Target, arsenate reductase (glutaredoxin) from Cytophagia: MITIYGIPACNTMKKAFDFLKNQSVSYEFHDYKKKSISPETLSLFLEKLGPATVLNKNGSTYKQLDDDTKKSLENPDSLFEFLQQKTSAIKRPILVDGERILAGFDEEKMHAWLNK

Starting antibody Fv, numbered sequentially along each chain: VH: QVQLVESGGGVVRPGRSLRLSCAASGFTFSKSIMNWVRQAPGKGLEWVAYIFLAPYSIYYRDSVKGRFTISRDDSKNTLYLQMNSLRTEDTAVYYCARQEHREDEGFRYYWVMDVWGLGTTVTVSS VL: DIVMTQSPLSLSVTPGEPASISCRSSQSVQNVFGRNYLDWYLQKPGHSPQLLIYLGSNRESGVPDRFSGSGSGTEYTLKISRVEAEDVGVYYCMQSLYLPLTFGQGTKLEIK

Computed backbone of the complex, before any changes:
């Protein structure tokens, strides 16, 4: 069972949903804003993708932070709590199928990932 | 039941090397952040390094960077500290310590350095 | 690096009396959500450190309720309501918000 993690009101997420629909792929959607994120799932993200990929430094949530807070997020311990509390700072979409994981939307990469 | 047992300490001259090991049992080692913390004779605690979960982000205090290498083998539940170019200032008891994630009642989770080993003694002297 | 300053560095207490140890950080170790990344450890003579209080005020399992932690931002306090003989040792605060992780200098507690 494929689970797609993200926030529904986002252009990148809309593209991902449309692509999965056009490929007739069955999936569950995990809305960060409604369900937050479990410690097990966030640990999986950080383990498989690394902190640099999981933390979305390009979004307004990160860019609005003061310098001390940004420095604290270089520490994975504090990053872990931050991402749980501010799930809008987590990379989206993230697709999970068992041990397989894909971050971000790129049609060619997603097509290849789906057909493995 | 959680245990951390350090080994590999000894007496060496300056400029030499030692490799410390920390054998872990009673928990899922691969899901814990692992630390080395040292204590010079009669002195306080000093953090040395830690290693995160795979893909193994690694951080050192400045005074050991470039001389010490932290590593882990999750298949053997073992943490390592390779100490090169040892100095007399490195003389200390070296502890390994586990950092475990926990949850509070509000679905928030955090990391706590909760279990420490017994320590292994490193003496660097002429 | 975040400097952690403990006061006093040595404390001599009559059994049954209270004790208080302060820890000051060179900058706030409270994060943007109000969580205090400040832990307290006790190192009994001849032993490795043991966790007493985590995240400012949470008592570790098995730690007697006579131990309590409080504070926020840059100022934190460990209190022992009634000191007992087994409380002898060196107490350390540690901040875990920033790398490198840093400890206070320690406070040695003795019984009069």
């Amino acid at each position: 069972m494929i689970t797609i993690y993200g926030i529904p009101a986002c252009n990148t997420m809309k593209k991902a949903f449309d692509f999965l629909k056009n490929q007739s792929v069955s999936y569950e959607f995990h809305d960060y804003k409604k369900k937050s994120i479990s410690p097990e799932t966030l640990s999986l993200f950080l383990e498989k993708l690394g902190p640099a990929t999981v933390l979305n430094k390009n979004g307004s949530t990160y860019k609005q932070l003061d310098d001390d807070t940004k420095k604290s997020l270089e520490n994975p311990d504090s990053l872990f709590e931050f991402l749980q509390q501010k799930t809008s700072a987590i990379k989206r979409p993230i697709l999970v199928d068992g041990e397989r994981i894909l971050a971000g939307f790129d049609e060619e990469k997603m097509h290849a990932w789906l057909n493995k | 039941q959680v245990q951390l047992v350090e080994s590999g300490g000894g007496v060496v001259r300056p400029g030499r090397s030692l490799r410390l090991s920390c054998a872990a049992s009673g928990f899922t080692f691969s899901k814990s952040i692992m630390n080395w913390v040292r204590q010079a004779p009669g002195k306080g605690l000093e953090w040395v390094a830690y290693i995160f979960l795979a893909p193994y982000s690694i951080y050192y205090r400045d005074s050991v960077k470039g001389r010490f290498t932290i590593s882990r083998d999750d298949s053997k539940n073992t943490l390592y500290l390779q100490m090169n170019s040892l100095r007399t200032e490195d003389t200390a008891v070296y502890y390994c310590a586990r950092q475990e994630h926990r949850e509070d009642e509000g679905f928030r989770y955090y990391w706590v350095m909760d279990v420490w080993g017994l320590g292994t003694t490193v003496t660097v002297s002429s | 690096d975040i400097v952690m300053t403990q006061s006093p560095l040595s404390l001599s207490v009559t059994p049954g009396e209270p004790a208080s140890i302060s820890c000051r950080s060179s900058q706030s170790v409270q994060n943007v959500f109000g969580r205090n990344y400040l832990d307290w450890y006790l190192q009994k003579p001849g032993h490795s450190p043991q966790l007493l209080i985590y995240l400012g005020s949470n008592r570790e399992s098995g730690v007697p309720d006579r131990f309590s932690g409080s504070g926020s931002g840059t100022e934190y306090t460990l209190k022992i309501s009634r000191v007992e003989a087994e409380d002898v040792g060196v107490y350390y605060c540690m901040q875990s918000l920033y790398l490198p992780l840093t400890f206070g200098q320690g406070t040695k507690l003795e019984i009069k």

All structures and outcomes below are a model's predictions, plausible but untested by experiment.

## Candidate 1

Heavy-chain Phe52 rests on target Pro76, and heavy-chain Tyr59 hydrogen-bonds to target Glu74's backbone. Light-chain Leu97 touches target Ser72 and makes a backbone hydrogen bond to Asn75. True or false: heavy-chain F52M and Y59A with light-chain L97F would cost predicted binding?

Prediction: True, a great deal. The model cannot place the antibody reliably, so no single change can be blamed. The start remains the working design.

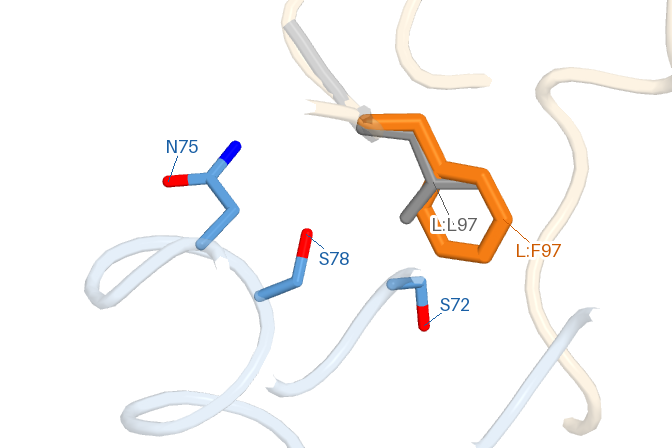
Light-chain L97F (old side chain gray, new orange) near target Ser72, Asn75 and Ser78 (blue). Throughout, dashed lines are the polar contacts of just the one model drawn; some don't hold up in repeat predictions, and the text doesn't count them.

## Candidate 2

Light-chain Leu97 meets target Ser72 and Asn75. Which direction does predicted affinity move with L97Q alone?

Prediction: Downward. Glutamine still touches Ser72, but its backbone bonds to target Ser78 instead of Asn75, suggesting a less favorable seating of the loop. Leucine stays.

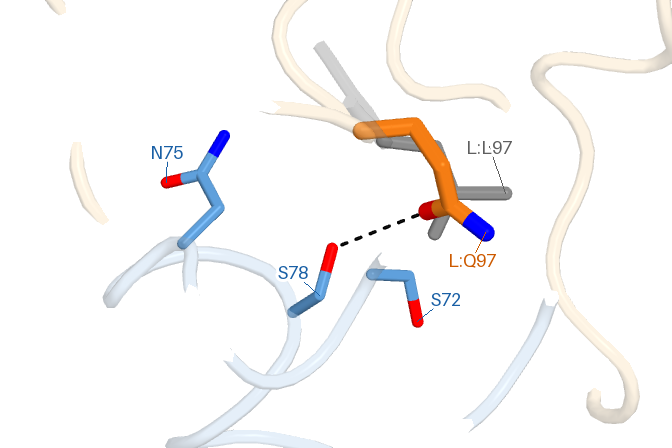
Light-chain L97Q near target Ser72, Asn75 and Ser78.

## Candidate 3

Heavy-chain Ser57 grazes target Pro51. Light-chain Phe33 covers target Glu81, Phe82, Gln85 and Lys86, while light-chain Leu97 meets Ser72 and Asn75. Weaker or stronger in the model: heavy-chain S57V with light-chain F33Q and L97H?

Prediction: Much weaker, and none is kept. Losing two hydrophobic light-chain side chains may matter, but there is no dependable structure to check.

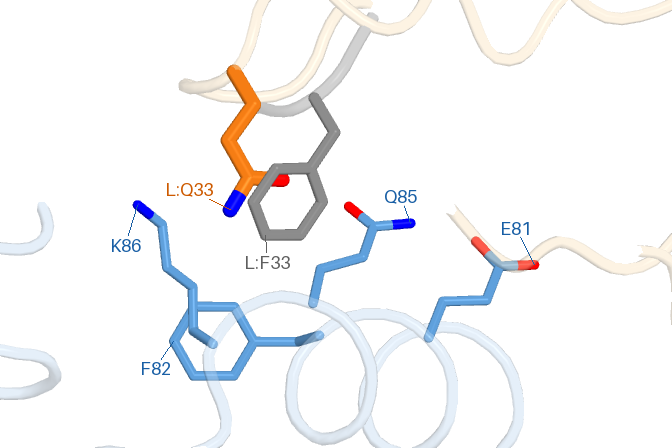
Light-chain F33Q near target Glu81, Phe82, Gln85 and Lys86.

## Candidate 4

Heavy-chain His101 only brushes target Pro39 and Ser43. Does H101L improve predicted binding?

Prediction: Yes. Leucine settles against target Phe80, and light-chain Val32 gains contact with target Phe82. A nonpolar side chain probably suits the Phe80 ring better than polar histidine does. H101L enters the working design.

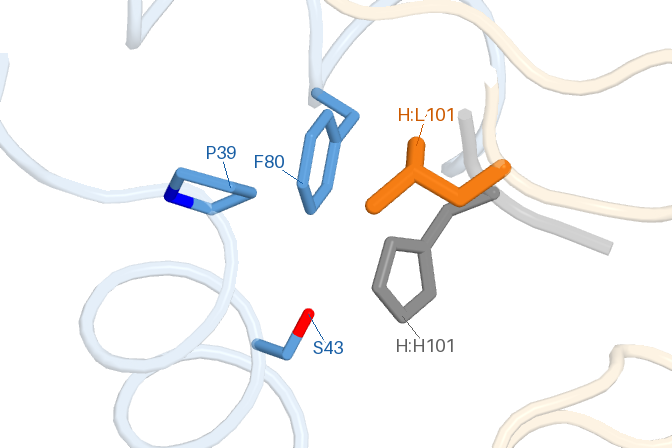
Heavy-chain H101L near target Pro39, Ser43 and Phe80.

## Candidate 5

Heavy-chain Leu53 has no lasting target contact, heavy-chain Trp111 lies against target Asp77 and Phe80, and light-chain Asn31 hydrogen-bonds to target Glu81. Is predicted binding gained or reduced with heavy-chain L53F and W111Y plus light-chain N31E?

Prediction: Sharply reduced, and all are dropped. No reliable complex emerges, so repulsion between the new glutamate and Glu81, or poorer coverage by the smaller ring, is conjecture.

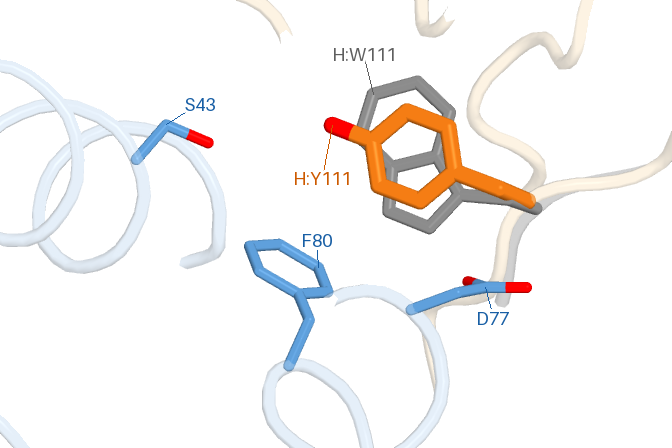
Heavy-chain W111Y near target Ser43, Asp77 and Phe80.

## Candidate 6

Light-chain Leu99 leans on target Asn75. True or false: L99T would cost predicted binding?

Prediction: True, so it is set aside. Threonine still touches Asn75, leaving the loss unexplained by contacts. Its shorter side chain, branched near the backbone, may fit less well.

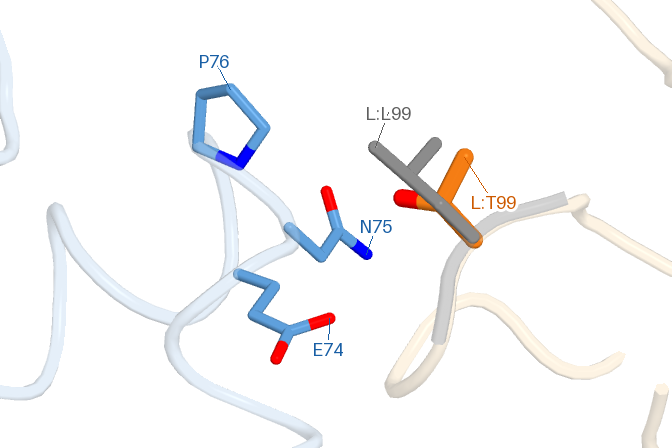
Light-chain L99T near target Glu74, Asn75 and Pro76.

## Candidate 7

Heavy-chain Ser57 and Phe107 lack consistent target contacts. Light-chain Tyr37 touches target Ser78 and hydrogen-bonds to Glu81. Which direction does predicted affinity move with heavy-chain S57I and F107G plus light-chain Y37K?

Prediction: Upward, and all three join the working design. Ile57 reaches target Pro51 and Pro76, Gly107 makes a backbone hydrogen bond to target Gln84, and Lys37 forms a salt bridge with Glu81. Heavy-chain Phe52 adds contacts with target Asp77 and Phe80, though light-chain Asn31 loses its Glu81 bond. Nonpolar packing, loop flexibility and charge pairing could each contribute, but their shares cannot be separated.

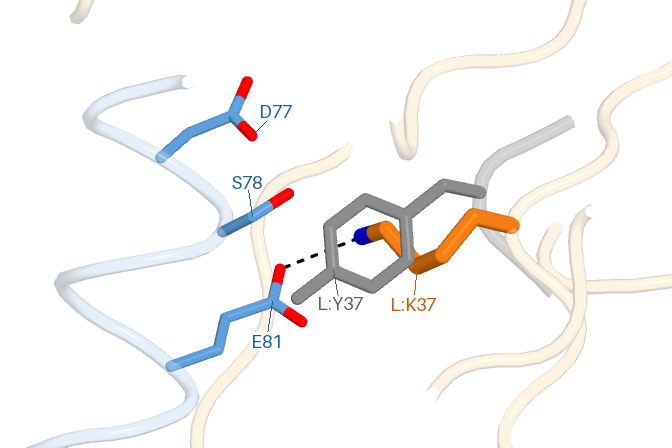
Light-chain Y37K near target Asp77, Ser78 and Glu81.

## Candidate 8

In the heavy chain, Phe52 contacts target Pro76, Asp77 and Phe80; Pro55 meets target Leu46; and Ile57 spans target Pro51 and Pro76. Weaker or stronger in the model: F52H, P55H and I57F together?

Prediction: Neither, so none is adopted. His52 only skims the target and His55 has no stable contact, while Phe57 holds both prolines and adds Leu46. The larger ring may offset those losses.

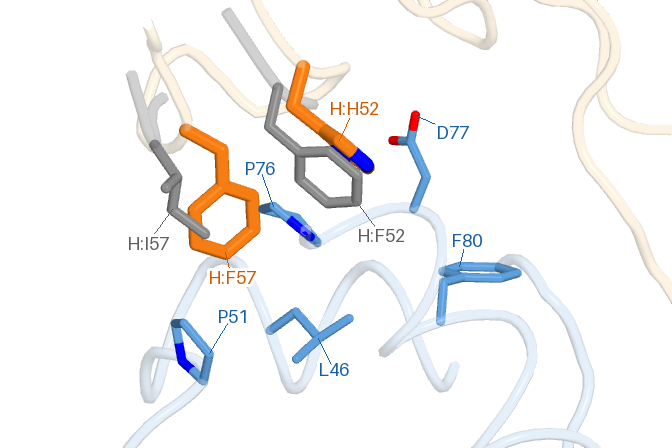
Heavy-chain I57F and F52H near target Leu46, Pro51, Pro76, Asp77 and Phe80.

## Candidate 9

Heavy-chain Tyr59 bonds to target Glu74's backbone and touches Pro76. Heavy-chain Arg108 meets target Gln85, and light-chain Phe33 covers target Phe82, Gln85 and Lys86. Do heavy-chain Y59L and R108Q with light-chain F33L improve predicted binding?

Prediction: No, they are roughly neutral and are not kept. Leu59 retains only Pro76, Leu33 loses Phe82, and heavy-chain Gly107 releases target Gln84. New hydrogen bonds, from Gln108 to Gln85 and heavy-chain Tyr50 to target Asp77's backbone, may compensate.

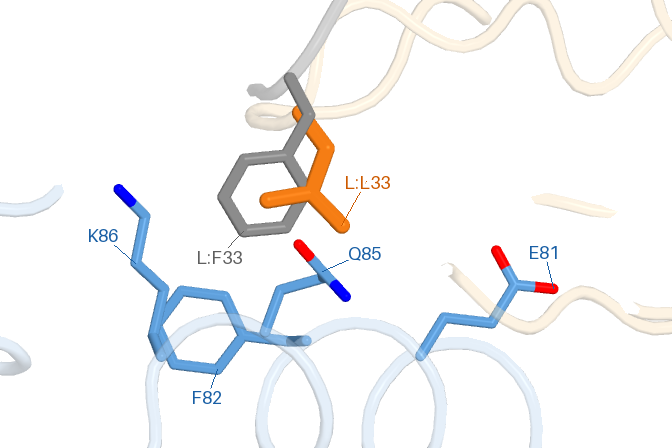
Light-chain F33L near target Phe82, Gln85 and Lys86.

## Candidate 10

Heavy-chain Phe52 lies against target Pro76, Asp77 and Phe80. Is predicted binding gained or reduced with F52I?

Prediction: Neither; it is about unchanged. Isoleucine keeps only Pro76, suggesting that a nonpolar contact there can suffice without a ring. Phenylalanine stays.

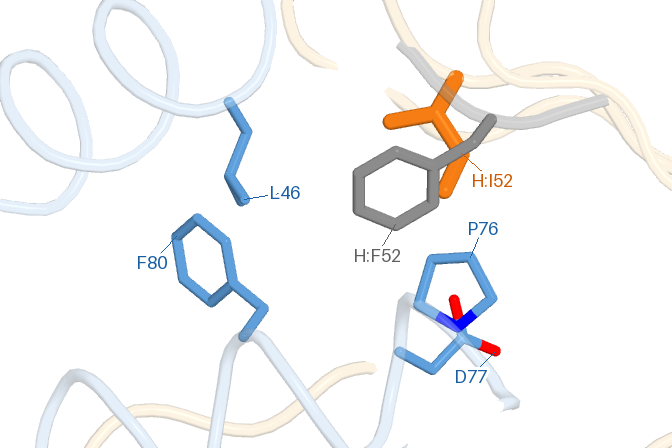
Heavy-chain F52I near target Pro76, Asp77 and Phe80.

## Candidate 11

Light-chain Tyr98 hydrogen-bonds to target Asp68's backbone and touches Lys71 and Ser72. True or false: Y98L would cost predicted binding?

Prediction: False; binding is retained, though tyrosine stays. Leucine keeps just Ser72. Polar contacts elsewhere come and go, and gains such as a salt bridge from heavy-chain Lys31 to target Glu40 may balance the losses.

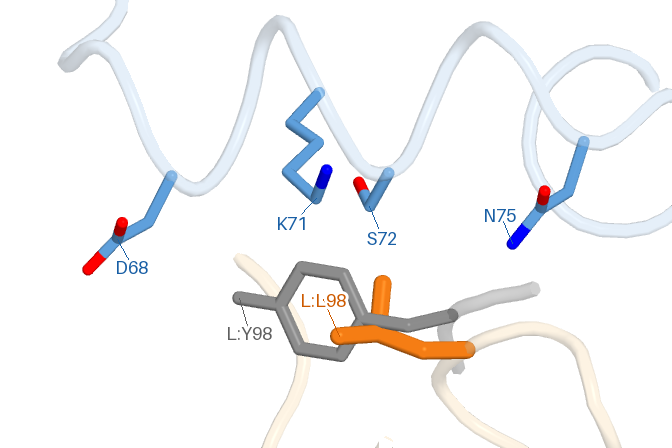
Light-chain Y98L near target Asp68, Lys71 and Ser72.

## Candidate 12

Light-chain Leu97 touches target Ser72, and its backbone now bonds to both Asn75 and Ser78. Which direction does predicted affinity move with L97T?

Prediction: Downward. Both bonds survive, but the Ser72 contact goes, as does light-chain Arg35's salt bridge with target Glu81. Since glutamine also fares worse, leucine's nonpolar shape probably matters, and it stays.

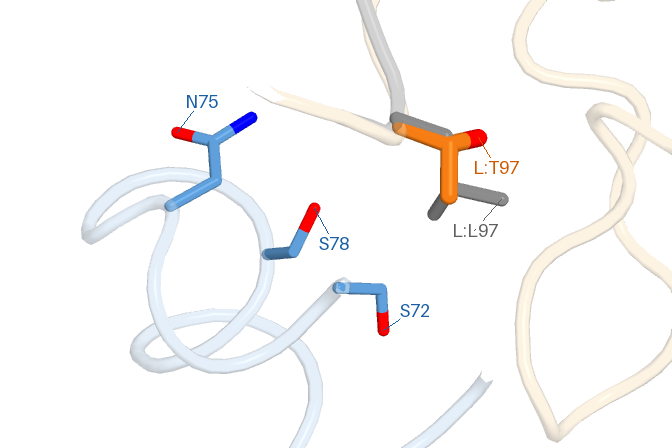
Light-chain L97T near target Ser72, Asn75 and Ser78.

## Candidate 13

Heavy-chain Phe52 contacts target Pro76, Asp77 and Phe80; heavy-chain Gly107 bonds to target Gln84; and light-chain Tyr98 meets target Asp68, Lys71 and Ser72. Weaker or stronger in the model: heavy-chain F52V and G107M with light-chain Y98N?

Prediction: Weaker, so none is carried forward. Met107 preserves the backbone bond, but Val52 hardly reaches Pro76 and Asn98 keeps only Ser72. Thinner packing at two sites is a plausible cause.

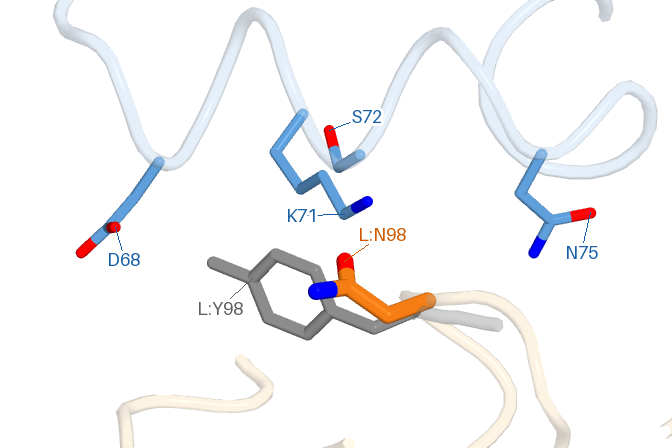
Light-chain Y98N near target Asp68, Lys71 and Ser72.

## Candidate 14

Heavy-chain Phe52 and Trp111 share target Asp77 and Phe80. The former also touches Pro76, while the latter touches Glu81 and makes a backbone bond to it. Light-chain Phe33 covers target Phe82, Gln85 and Lys86. Do heavy-chain F52I and W111Y with light-chain F33Y improve predicted binding?

Prediction: No, they make it worse and are dropped. Ile52 keeps only Pro76 and Tyr111 loses Glu81, while Tyr33 adds a bond to Phe82's backbone. With F52I neutral alone, losing tryptophan is a reasonable suspect, though not isolated.

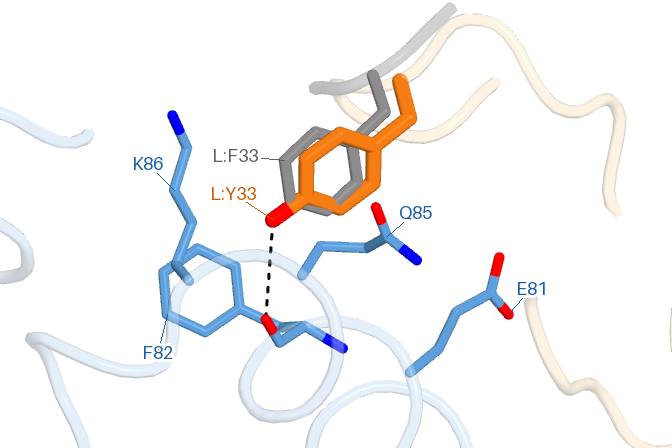
Light-chain F33Y near target Phe82, Gln85 and Lys86.

## Candidate 15

Heavy-chain Tyr110 grazes target Glu81. Is predicted binding gained or reduced with Y110F?

Prediction: Neither. Phenylalanine makes the same glancing contact, so the hydroxyl apparently contributes little. The working design keeps tyrosine.

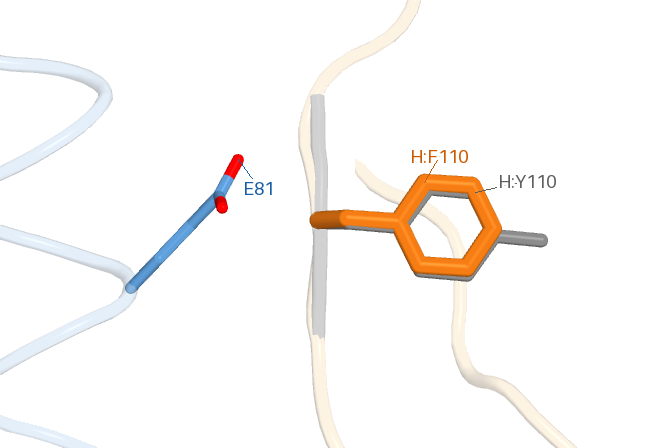
Heavy-chain Y110F near target Glu81.

## Candidate 16

Light-chain Leu99 rests against target Asn75. True or false: L99Q would cost predicted binding?

Prediction: False; it gains binding and is adopted. Glutamine keeps the contact and adds a hydrogen bond to Asn75, while heavy-chain Tyr50 shifts its hydrogen bonding from Asn75 to target Asp77. The amide probably offers a polar partner at a distance threonine cannot span.

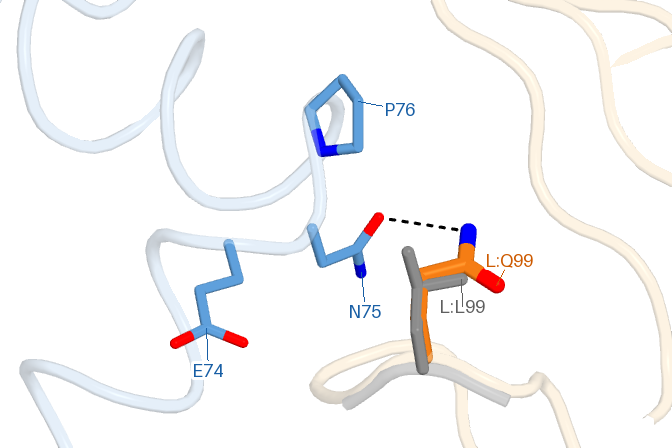
Light-chain L99Q near target Glu74, Asn75 and Pro76.

## What the predictions favor

Candidate 16 is the best design, predicted to be far better than the start. It carries heavy-chain S57I, H101L and F107G with light-chain Y37K and L99Q: VH: QVQLVESGGGVVRPGRSLRLSCAASGFTFSKSIMNWVRQAPGKGLEWVAYIFLAPYIIYYRDSVKGRFTISRDDSKNTLYLQMNSLRTEDTAVYYCARQELREDEGGRYYWVMDVWGLGTTVTVSS VL: DIVMTQSPLSLSVTPGEPASISCRSSQSVQNVFGRNKLDWYLQKPGHSPQLLIYLGSNRESGVPDRFSGSGSGTEYTLKISRVEAEDVGVYYCMQSLYQPLTFGQGTKLEIK

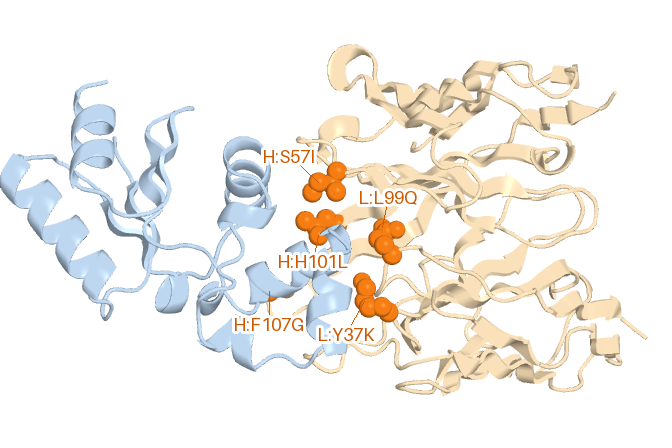
The final complex, with the target pale blue, the antibody pale orange and changed side chains as orange spheres.

The predictions favor nonpolar cover for target Pro51, Pro76 and Phe80: leucine at heavy-chain 101, phenylalanine or isoleucine at 52, and probably a bulky hydrophobic residue at 57 and tryptophan at 111. They also favor matched polar partners, with light-chain Gln99 for target Asn75 and heavy-chain Tyr50 and Gln99 for target Asp77. Light-chain Lys37 beside target Glu81 and heavy-chain Gly107 beside target Gln84 look useful, though their support comes from a combined change.

The model disfavors polar replacements for light-chain Leu97, threonine at light-chain 99, and possibly negative charge near target Glu81. Heavy-chain 110 tolerates phenylalanine and light-chain 98 tolerates leucine, but shrinking several contacting side chains at once appears risky.